# Substitutions in a nanobody against a phage tail assembly chaperone

The target is a phage tail assembly chaperone from *Wielerella bovis*, possibly a single domain of it.

Target sequence: MMSKLKLNPNATFKLVVNIPVIGGEPEPVELECKTRGIKEMQALYDRLPNETALSILSDVAVGWNLAEAFTPQNFALLLDNYPKAAMVIFNAYDAEIYNEREKN

Starting nanobody: EVQLQASGGGFVQPGGSLRLSCAASGSTDNIFAIGWFRQAPGKEREFVSAILVGLRSYSYYADSVKGRFTISRDNSKNTVYLQMNSLRAEDTATYYCAPLSLNGGGLFYDYWGQGTQVTVSS

Predicted structure:
């Protein structure tokens, strides 16, 4: 039986992240994210010291399941209104790209 | 609350080596990386090096130290190291390690610990 692996994977994938909410339970948010290979991911790491998380994660997320439309302004509001969102999104994205998910 | 303790500073001649240690205690739940910074008298604090402390190790270096300094971590000792080789007079400074968070502004430190003095003099 031939493998079903695509040599050129889908351009995007779905990623559920749990965004911490002050005074409440973390809320799951489903993002649509760009697929990256290892070289592209290393290039993303190299940008971290010199760019905002908004700039970097705007090249990661291309959609979401929030009621509000996915726009640059609304994505910026997410990262501003939820101070830990950037770290949680980046860590979840990194874990999914490398298939090294943390159970906790 | 994470608490970071920098140590290992000293006096060394140009071309010499030192290894700095940054020992972490307390909760590390909210830190993304540990970074080294330095401040010479009369100068602004500048970034030296950082290492991710999550699922994957990835290291960053200021251009002025690339090839001479190496950052690493030992998870069993909850400690980050900065190996400084080929030291120069301009490396003289107080060195600080700080926890780094990722937020809308990028890598951002939460607070300073005490520093360790590095003096490079002929």
């Amino acid at each position: 039986m031939m493998s079903k692996l695509k040599l050129n994977p889908n351009a995007t994938f779905k990623l559920v992240v749990n965004i911490p909410v002050i005074g409440g339970e973390p809320e799951p948010v489903e993002l649509e994210c760009k697929t990256r290979g290892i070289k592209e991911m290393q290039a993303l790491y190299d940008r971290l010291p010199n760019e905002t998380a908004l700039s970097i994660l705007s090249d990661v997320a291309v959609g979401w399941n929030l009621a509000e439309a996915f726009t640059p302004q609304n994505f910026a509001l997410l990262l501003d209104n939820y101070p830990k969102a950037a770290m949680v999104i980046f860590n979840a994205y990194d874990a999914e790209i490398y298939n090294e998910r943390e159970k906790n | 609350e994470v608490q970071l303790q920098a140590s290992g500073g000293g006096f060394v001649q140009p071309g010499g080596s030192l290894r700095l240690s940054c020992a972490a205690s307390g909760s590390t739940d909210n830190i993304f990386a540990i970074g080294w910074f330095r401040q010479a008298p009369g100068k602004e604090r500048e970034f030296v090096s950082a290492i991710l402390v999550g699922l994957r190790s990835y290291s960053y270096y200021a251009d002025s130290v690339k090839g001479r300094f190496t950052i690493s971590r030992d998870n069993s000792k909850n400690t980050v190291y900065l190996q400084m080789n080929s030291l120069r007079a301009e490396d003289t400074a107080t060195y600080y390690c700080a926890p780094l968070s990722l937020n809308g502004g990028g890598l951002f430190y939460d607070y300073w610990g005490q520093g360790t003095q590095v003096t490079v003099s002929s």

The nanobody sits against a mostly helical surface. Its CDR1 places F32 on target L48, M87, F90 and N91, while N30 hydrogen-bonds to target K84. From CDR2, L52, R56 and Y58 gather around target Y45, and nearby framework residue Y60 rests on target P49. From CDR3, L102 lies against target A53, A86, M87 and F90. Numbering runs sequentially along each chain, without an antibody scheme.

All structures and effects here are computed predictions of the interface, not measurements. Each candidate is compared with the baseline, the best design up to that point.

## R56K

Predicted affinity for the R56K variant drops sharply. In CDR2, the arginine hydrogen-bonds to target Y45, packs against Y45, D94 and Y98, and forms salt bridges with D94 and E100. With lysine, no reliable pose emerges. The charge is preserved, so the site probably depends on arginine's reach and its broad, flat guanidinium group.

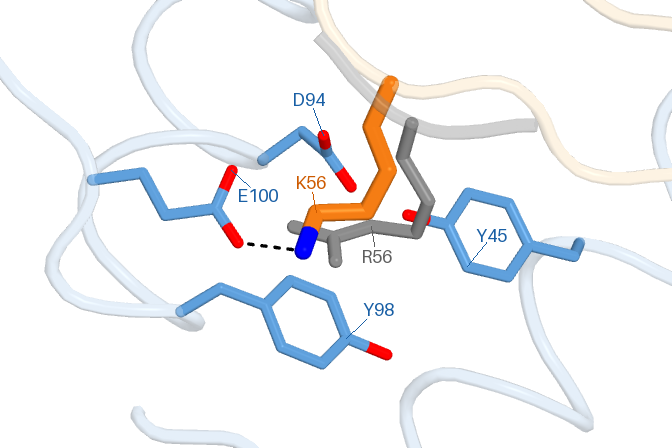
R56K beside target Y45, D94, Y98 and E100, with the old side chain gray, the new one orange and target residues blue. The close-ups each come from a single predicted structure, whose polar contacts are dashed; the text follows the consensus of the predictions, so the two can differ.

## L55T

Introduced into this binder, L55T is a predicted setback for binding. The CDR2 leucine lies against target A95, whereas the shorter, more polar threonine finds no lasting contact. In this setting, it seems to give up a hydrophobic contact for nothing in return.

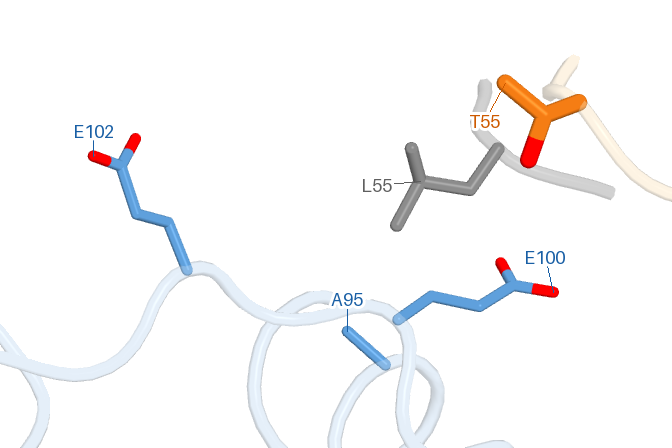
L55T with target A95, E100 and E102.

## Y58H

Against the baseline, Y58H likely loses on binding. Either ring at this CDR2 position packs against target Y45, and the candidate even adds contact between binder Y60 and that residue. The contacts do not explain the loss, though the smaller, more polar histidine may cover the surface less well.

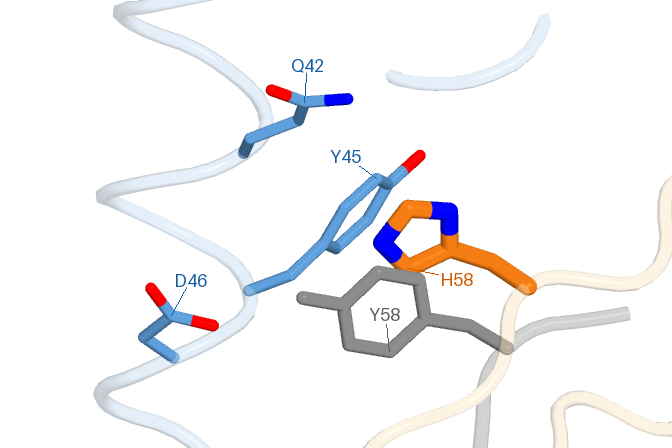
Y58H with target Q42, Y45 and D46.

## R56I

Predicted affinity falls steeply with R56I, and the candidate cannot be placed with confidence. Isoleucine can reproduce neither the arginine's hydrogen bond to target Y45 nor its salt bridges to D94 and E100. Taken with the lysine result, this suggests that neither charge nor hydrophobic bulk alone is enough.

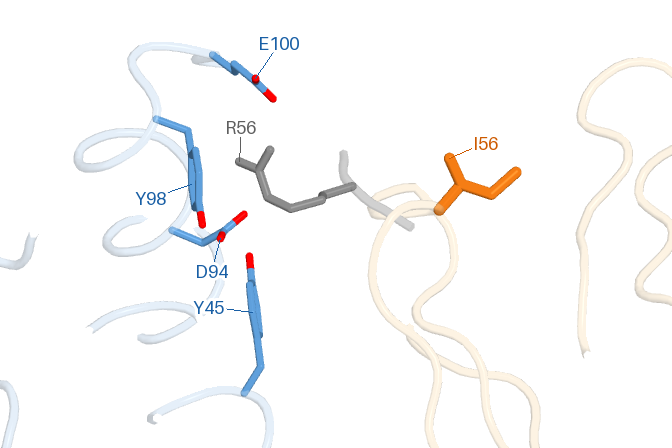
R56I laid onto the earlier design's pose, with target Y45, D94, Y98 and E100.

## G106R

G106R is expected to set binding back. This CDR3 glycine only grazes target T52 and A53. Arginine finds no stable partner, and binder F32 loses its contact with target L48. A large side chain here may disturb how the nanobody seats itself.

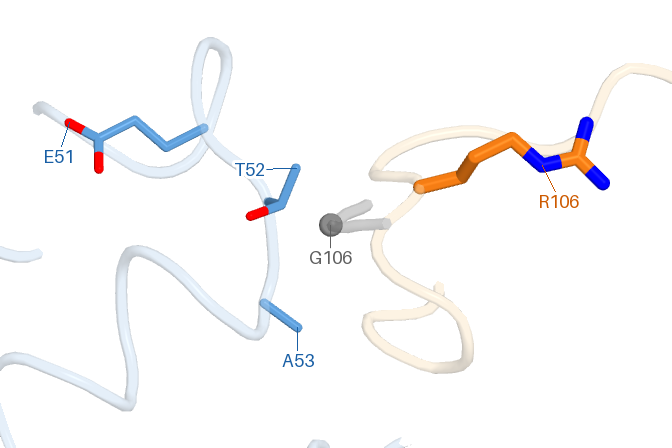
G106R with target E51, T52 and A53.

## G54T

Compared with the baseline, G54T likely wins on binding. The CDR2 glycine has no consistent contact, and threonine merely brushes target N91. Elsewhere, binder L52 gains packing against target L48, while binder R56 loses its salt bridge to target D94. The benefit may be indirect, with the branched residue restricting the loop's shape. G54T joins the baseline.

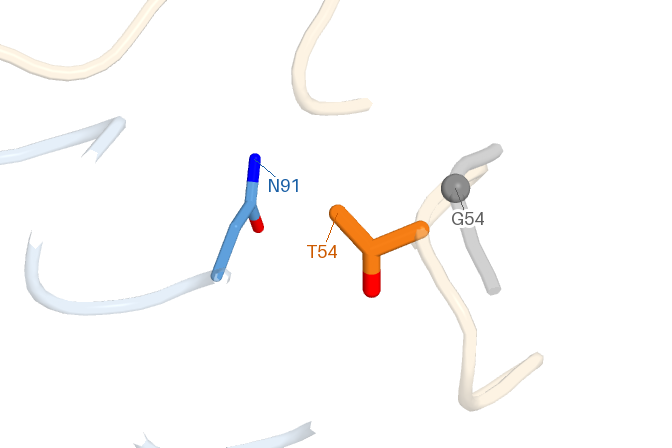
G54T with target N91.

## N103G

Predicted affinity stays about the same with N103G. Asparagine and glycine alike make only glancing contact from CDR3 with target A53, P83 and A86, so the amide apparently contributes little. Binder Y60 loses a contact with target L48 at no evident cost. The baseline keeps N103.

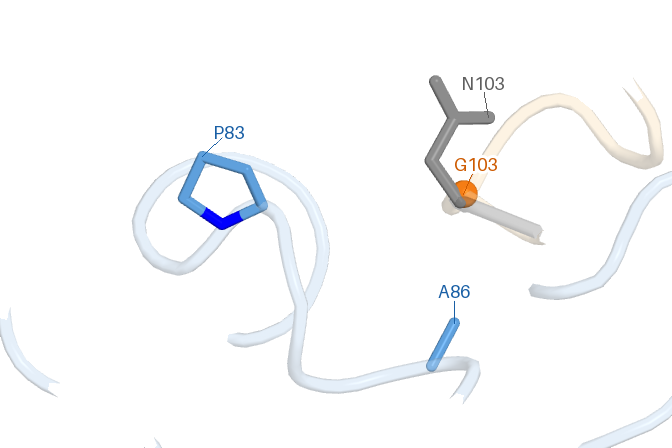
N103G with target P83 and A86.

## F32I

In this binder, F32I is a major setback for predicted binding. Isoleucine keeps the CDR1 contacts with target M87 and F90 but no longer reaches L48. Binder Y60 also loses target L48, and binder G104 loses its backbone hydrogen bonds to target A53 and L54.

Binder R56 regains its salt bridge to target D94 and binder Y58 picks up target Q42, but these do not compensate. The aromatic ring probably fills the hydrophobic patch in a way that holds the other loops in register.

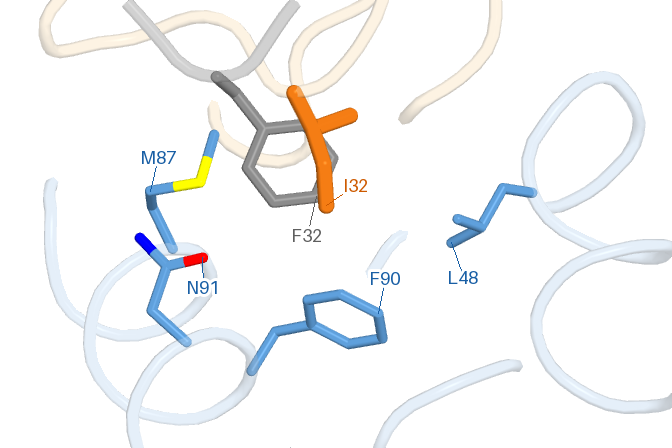
F32I with target L48, M87, F90 and N91.

## Y58L

Against the baseline, Y58L likely loses heavily on binding. The tyrosine at this point both packs against target Y45 and hydrogen-bonds to D46, while the leucine candidate yields no dependable pose. Since histidine also falls short, the site appears to want a large ring together with a hydroxyl at its tip.

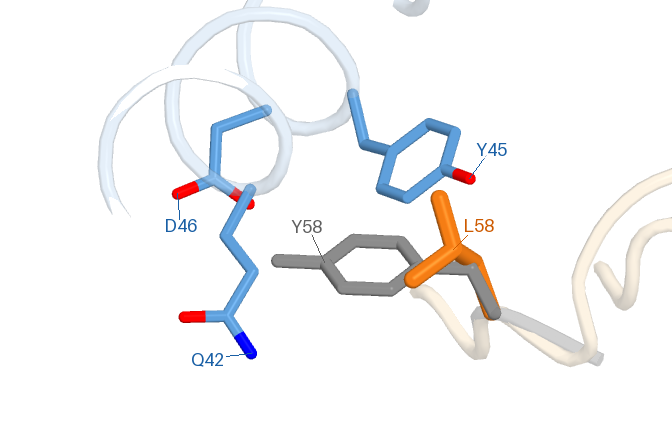
Y58L laid onto the earlier design's pose, with target Q42, Y45 and D46.

## G106I

Predicted affinity goes far down with G106I. Where glycine skims target E51, T52 and A53, isoleucine packs against L48 and P49. However, binder G104 loses its backbone hydrogen bonds to target A53 and L54. As with arginine, added bulk seems to shift the fit, and the new contacts do not repay the cost.

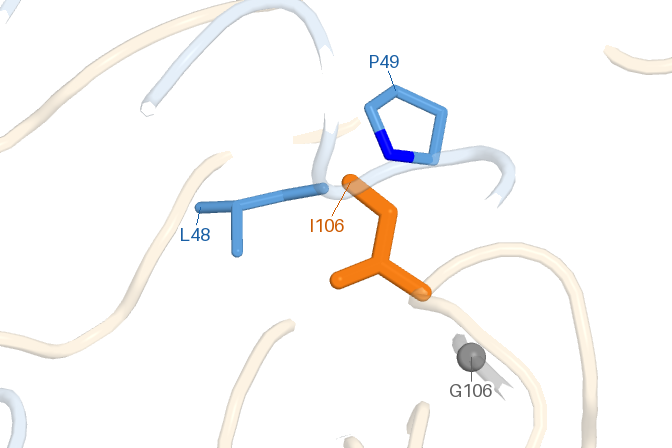
G106I with target L48 and P49, the old binder laid onto the new pose.

## L55T with T54 in place

Introduced into the current baseline, L55T is a predicted improvement for binding. Leucine's packing against target A95 and E100 gives way to a hydrogen bond with target D94, made through backbone. Binder L102 loses contact with target A86.

The same substitution lowered predicted affinity earlier, and the only sequence difference is G54T next door. That neighbor plausibly shapes CDR2 so that the new bond can form, which shows why an outcome belongs to its background. L55T is carried forward.

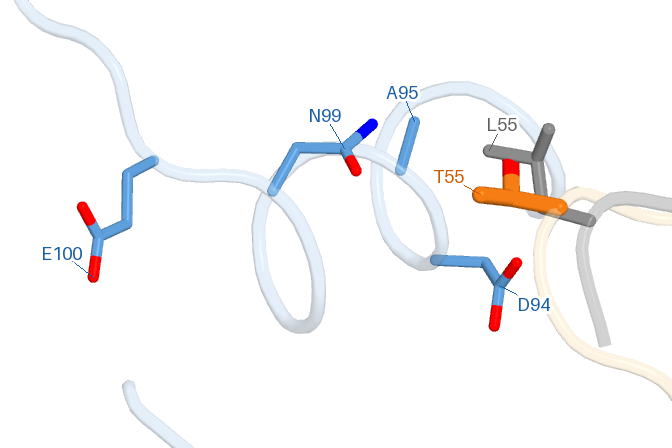
L55T with target D94, A95, N99 and E100.

## G104I

Set against the baseline, G104I likely comes out ahead on binding. The CDR3 glycine already pairs its backbone with that of target A53 and L54. Isoleucine preserves those hydrogen bonds and adds packing against target L54, A76, L79 and D80. It appears to fill a largely hydrophobic space that glycine leaves empty, without moving the loop off its anchor. The baseline takes on G104I.

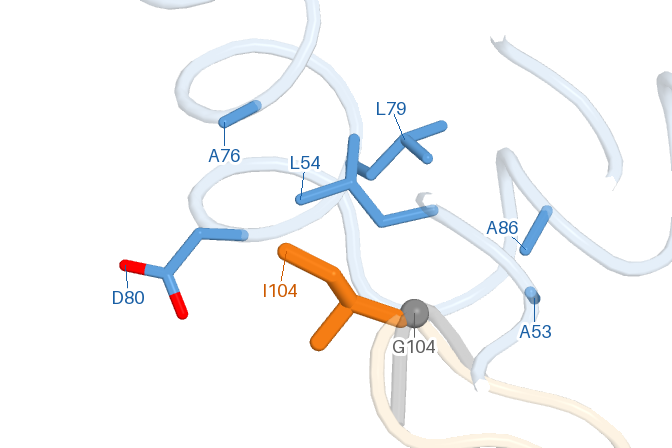
G104I with target A53, L54, A76, L79, D80 and A86.

## N30G

Predicted affinity for the N30G variant is essentially unchanged. The CDR1 hydrogen bond to target K84 disappears, and glycine makes only faint contact with target M87. That bond may be worth little because water can satisfy both partners about as well. N30 stays.

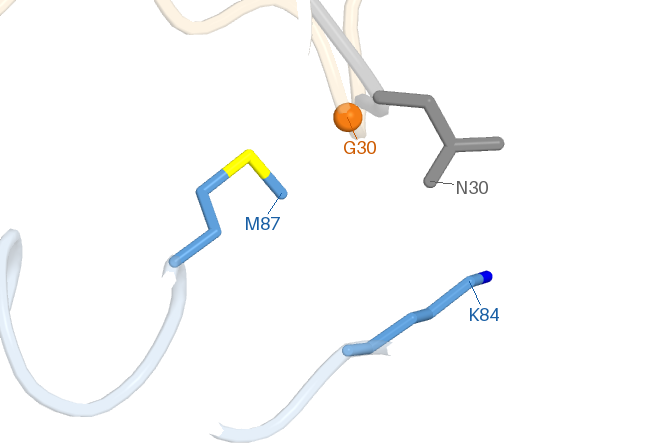
N30G with target K84 and M87.

## G105P

Placed in this binder, G105P is a severe setback for predicted binding. The glycine lightly touches target E51, T52 and A53, and with proline no credible pose is found. Proline restricts backbone angles and removes an amide hydrogen, so it probably distorts CDR3 right beside the backbone pairing at binder I104.

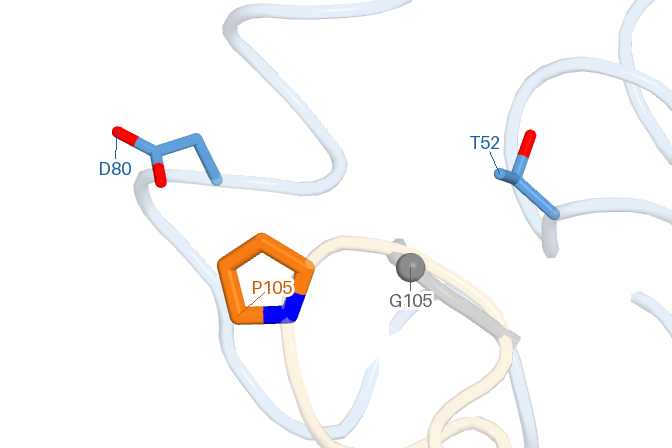
G105P with target T52 and D80.

## A33G

Against the baseline, A33G likely ties on binding. Neither residue at this CDR1 position keeps contact with the target. Binder T54 gains a hydrogen bond to target Y45 while binder L52 loses its packing on target L48, and these shifts may cancel. A33 is retained.

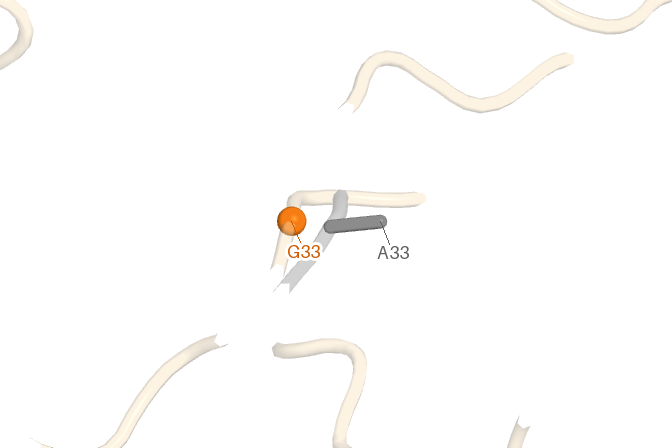
A33G, with no target residue close enough to be drawn.

## I104Y

Predicted affinity goes down with I104Y. Tyrosine keeps the backbone hydrogen bonds to target A53 and L54 and packs against the same L54, A76, L79 and D80, so the contacts alone do not account for the decline. Given that glycine also does less well, the space may best suit a medium-sized aliphatic side chain. I104 remains.

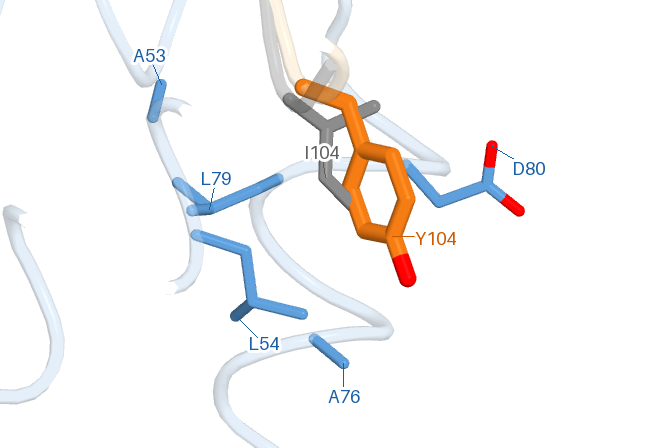
I104Y with target A53, L54, A76, L79 and D80.

## The final design

The best design carries G54T, L55T and G104I. It is predicted to bind far better than the starting nanobody, with a confidently modelled interface.

Final sequence: EVQLQASGGGFVQPGGSLRLSCAASGSTDNIFAIGWFRQAPGKEREFVSAILVTTRSYSYYADSVKGRFTISRDNSKNTVYLQMNSLRAEDTATYYCAPLSLNIGGLFYDYWGQGTQVTVSS

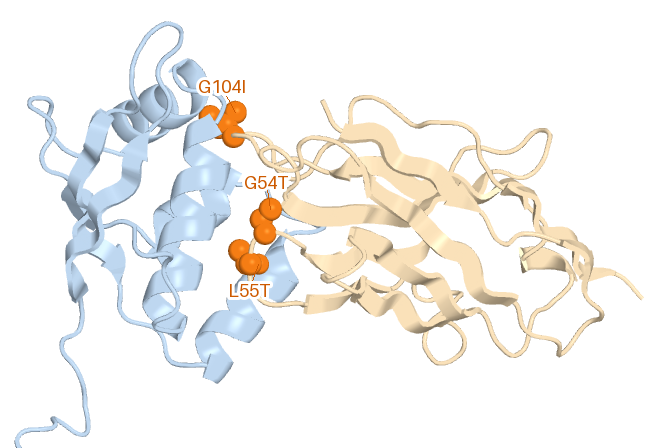
The final complex, with the target pale blue, the binder pale orange and the side chains that differ from the start as orange spheres.

## What this target wants from a binder

The predictions favor a hydrophobic center, with binder F32 spreading its ring across target L48, M87, F90 and N91. Binder L52, L102 and L107 pack around the same patch, although they are not varied here.

In CDR2, they favor arginine at 56, which ends up against target Y98 with a salt bridge to E100, and tyrosine at 58, which covers target Y45 and hydrogen-bonds to D46. Threonine is preferred at binder 54, and at 55 once T54 is present.

In CDR3, they favor backbone pairing with target A53 and L54, with isoleucine at binder 104 filling the space by target L54, A76 and L79. Binder positions 30, 33 and 103 each tolerate glycine and seem to matter less.

The changes to avoid are seemingly conservative replacements of binder F32, R56 or Y58, tyrosine at 104, proline at 105 and bulk at 106. Added contact appears to help predicted binding only when the existing anchors stay in place.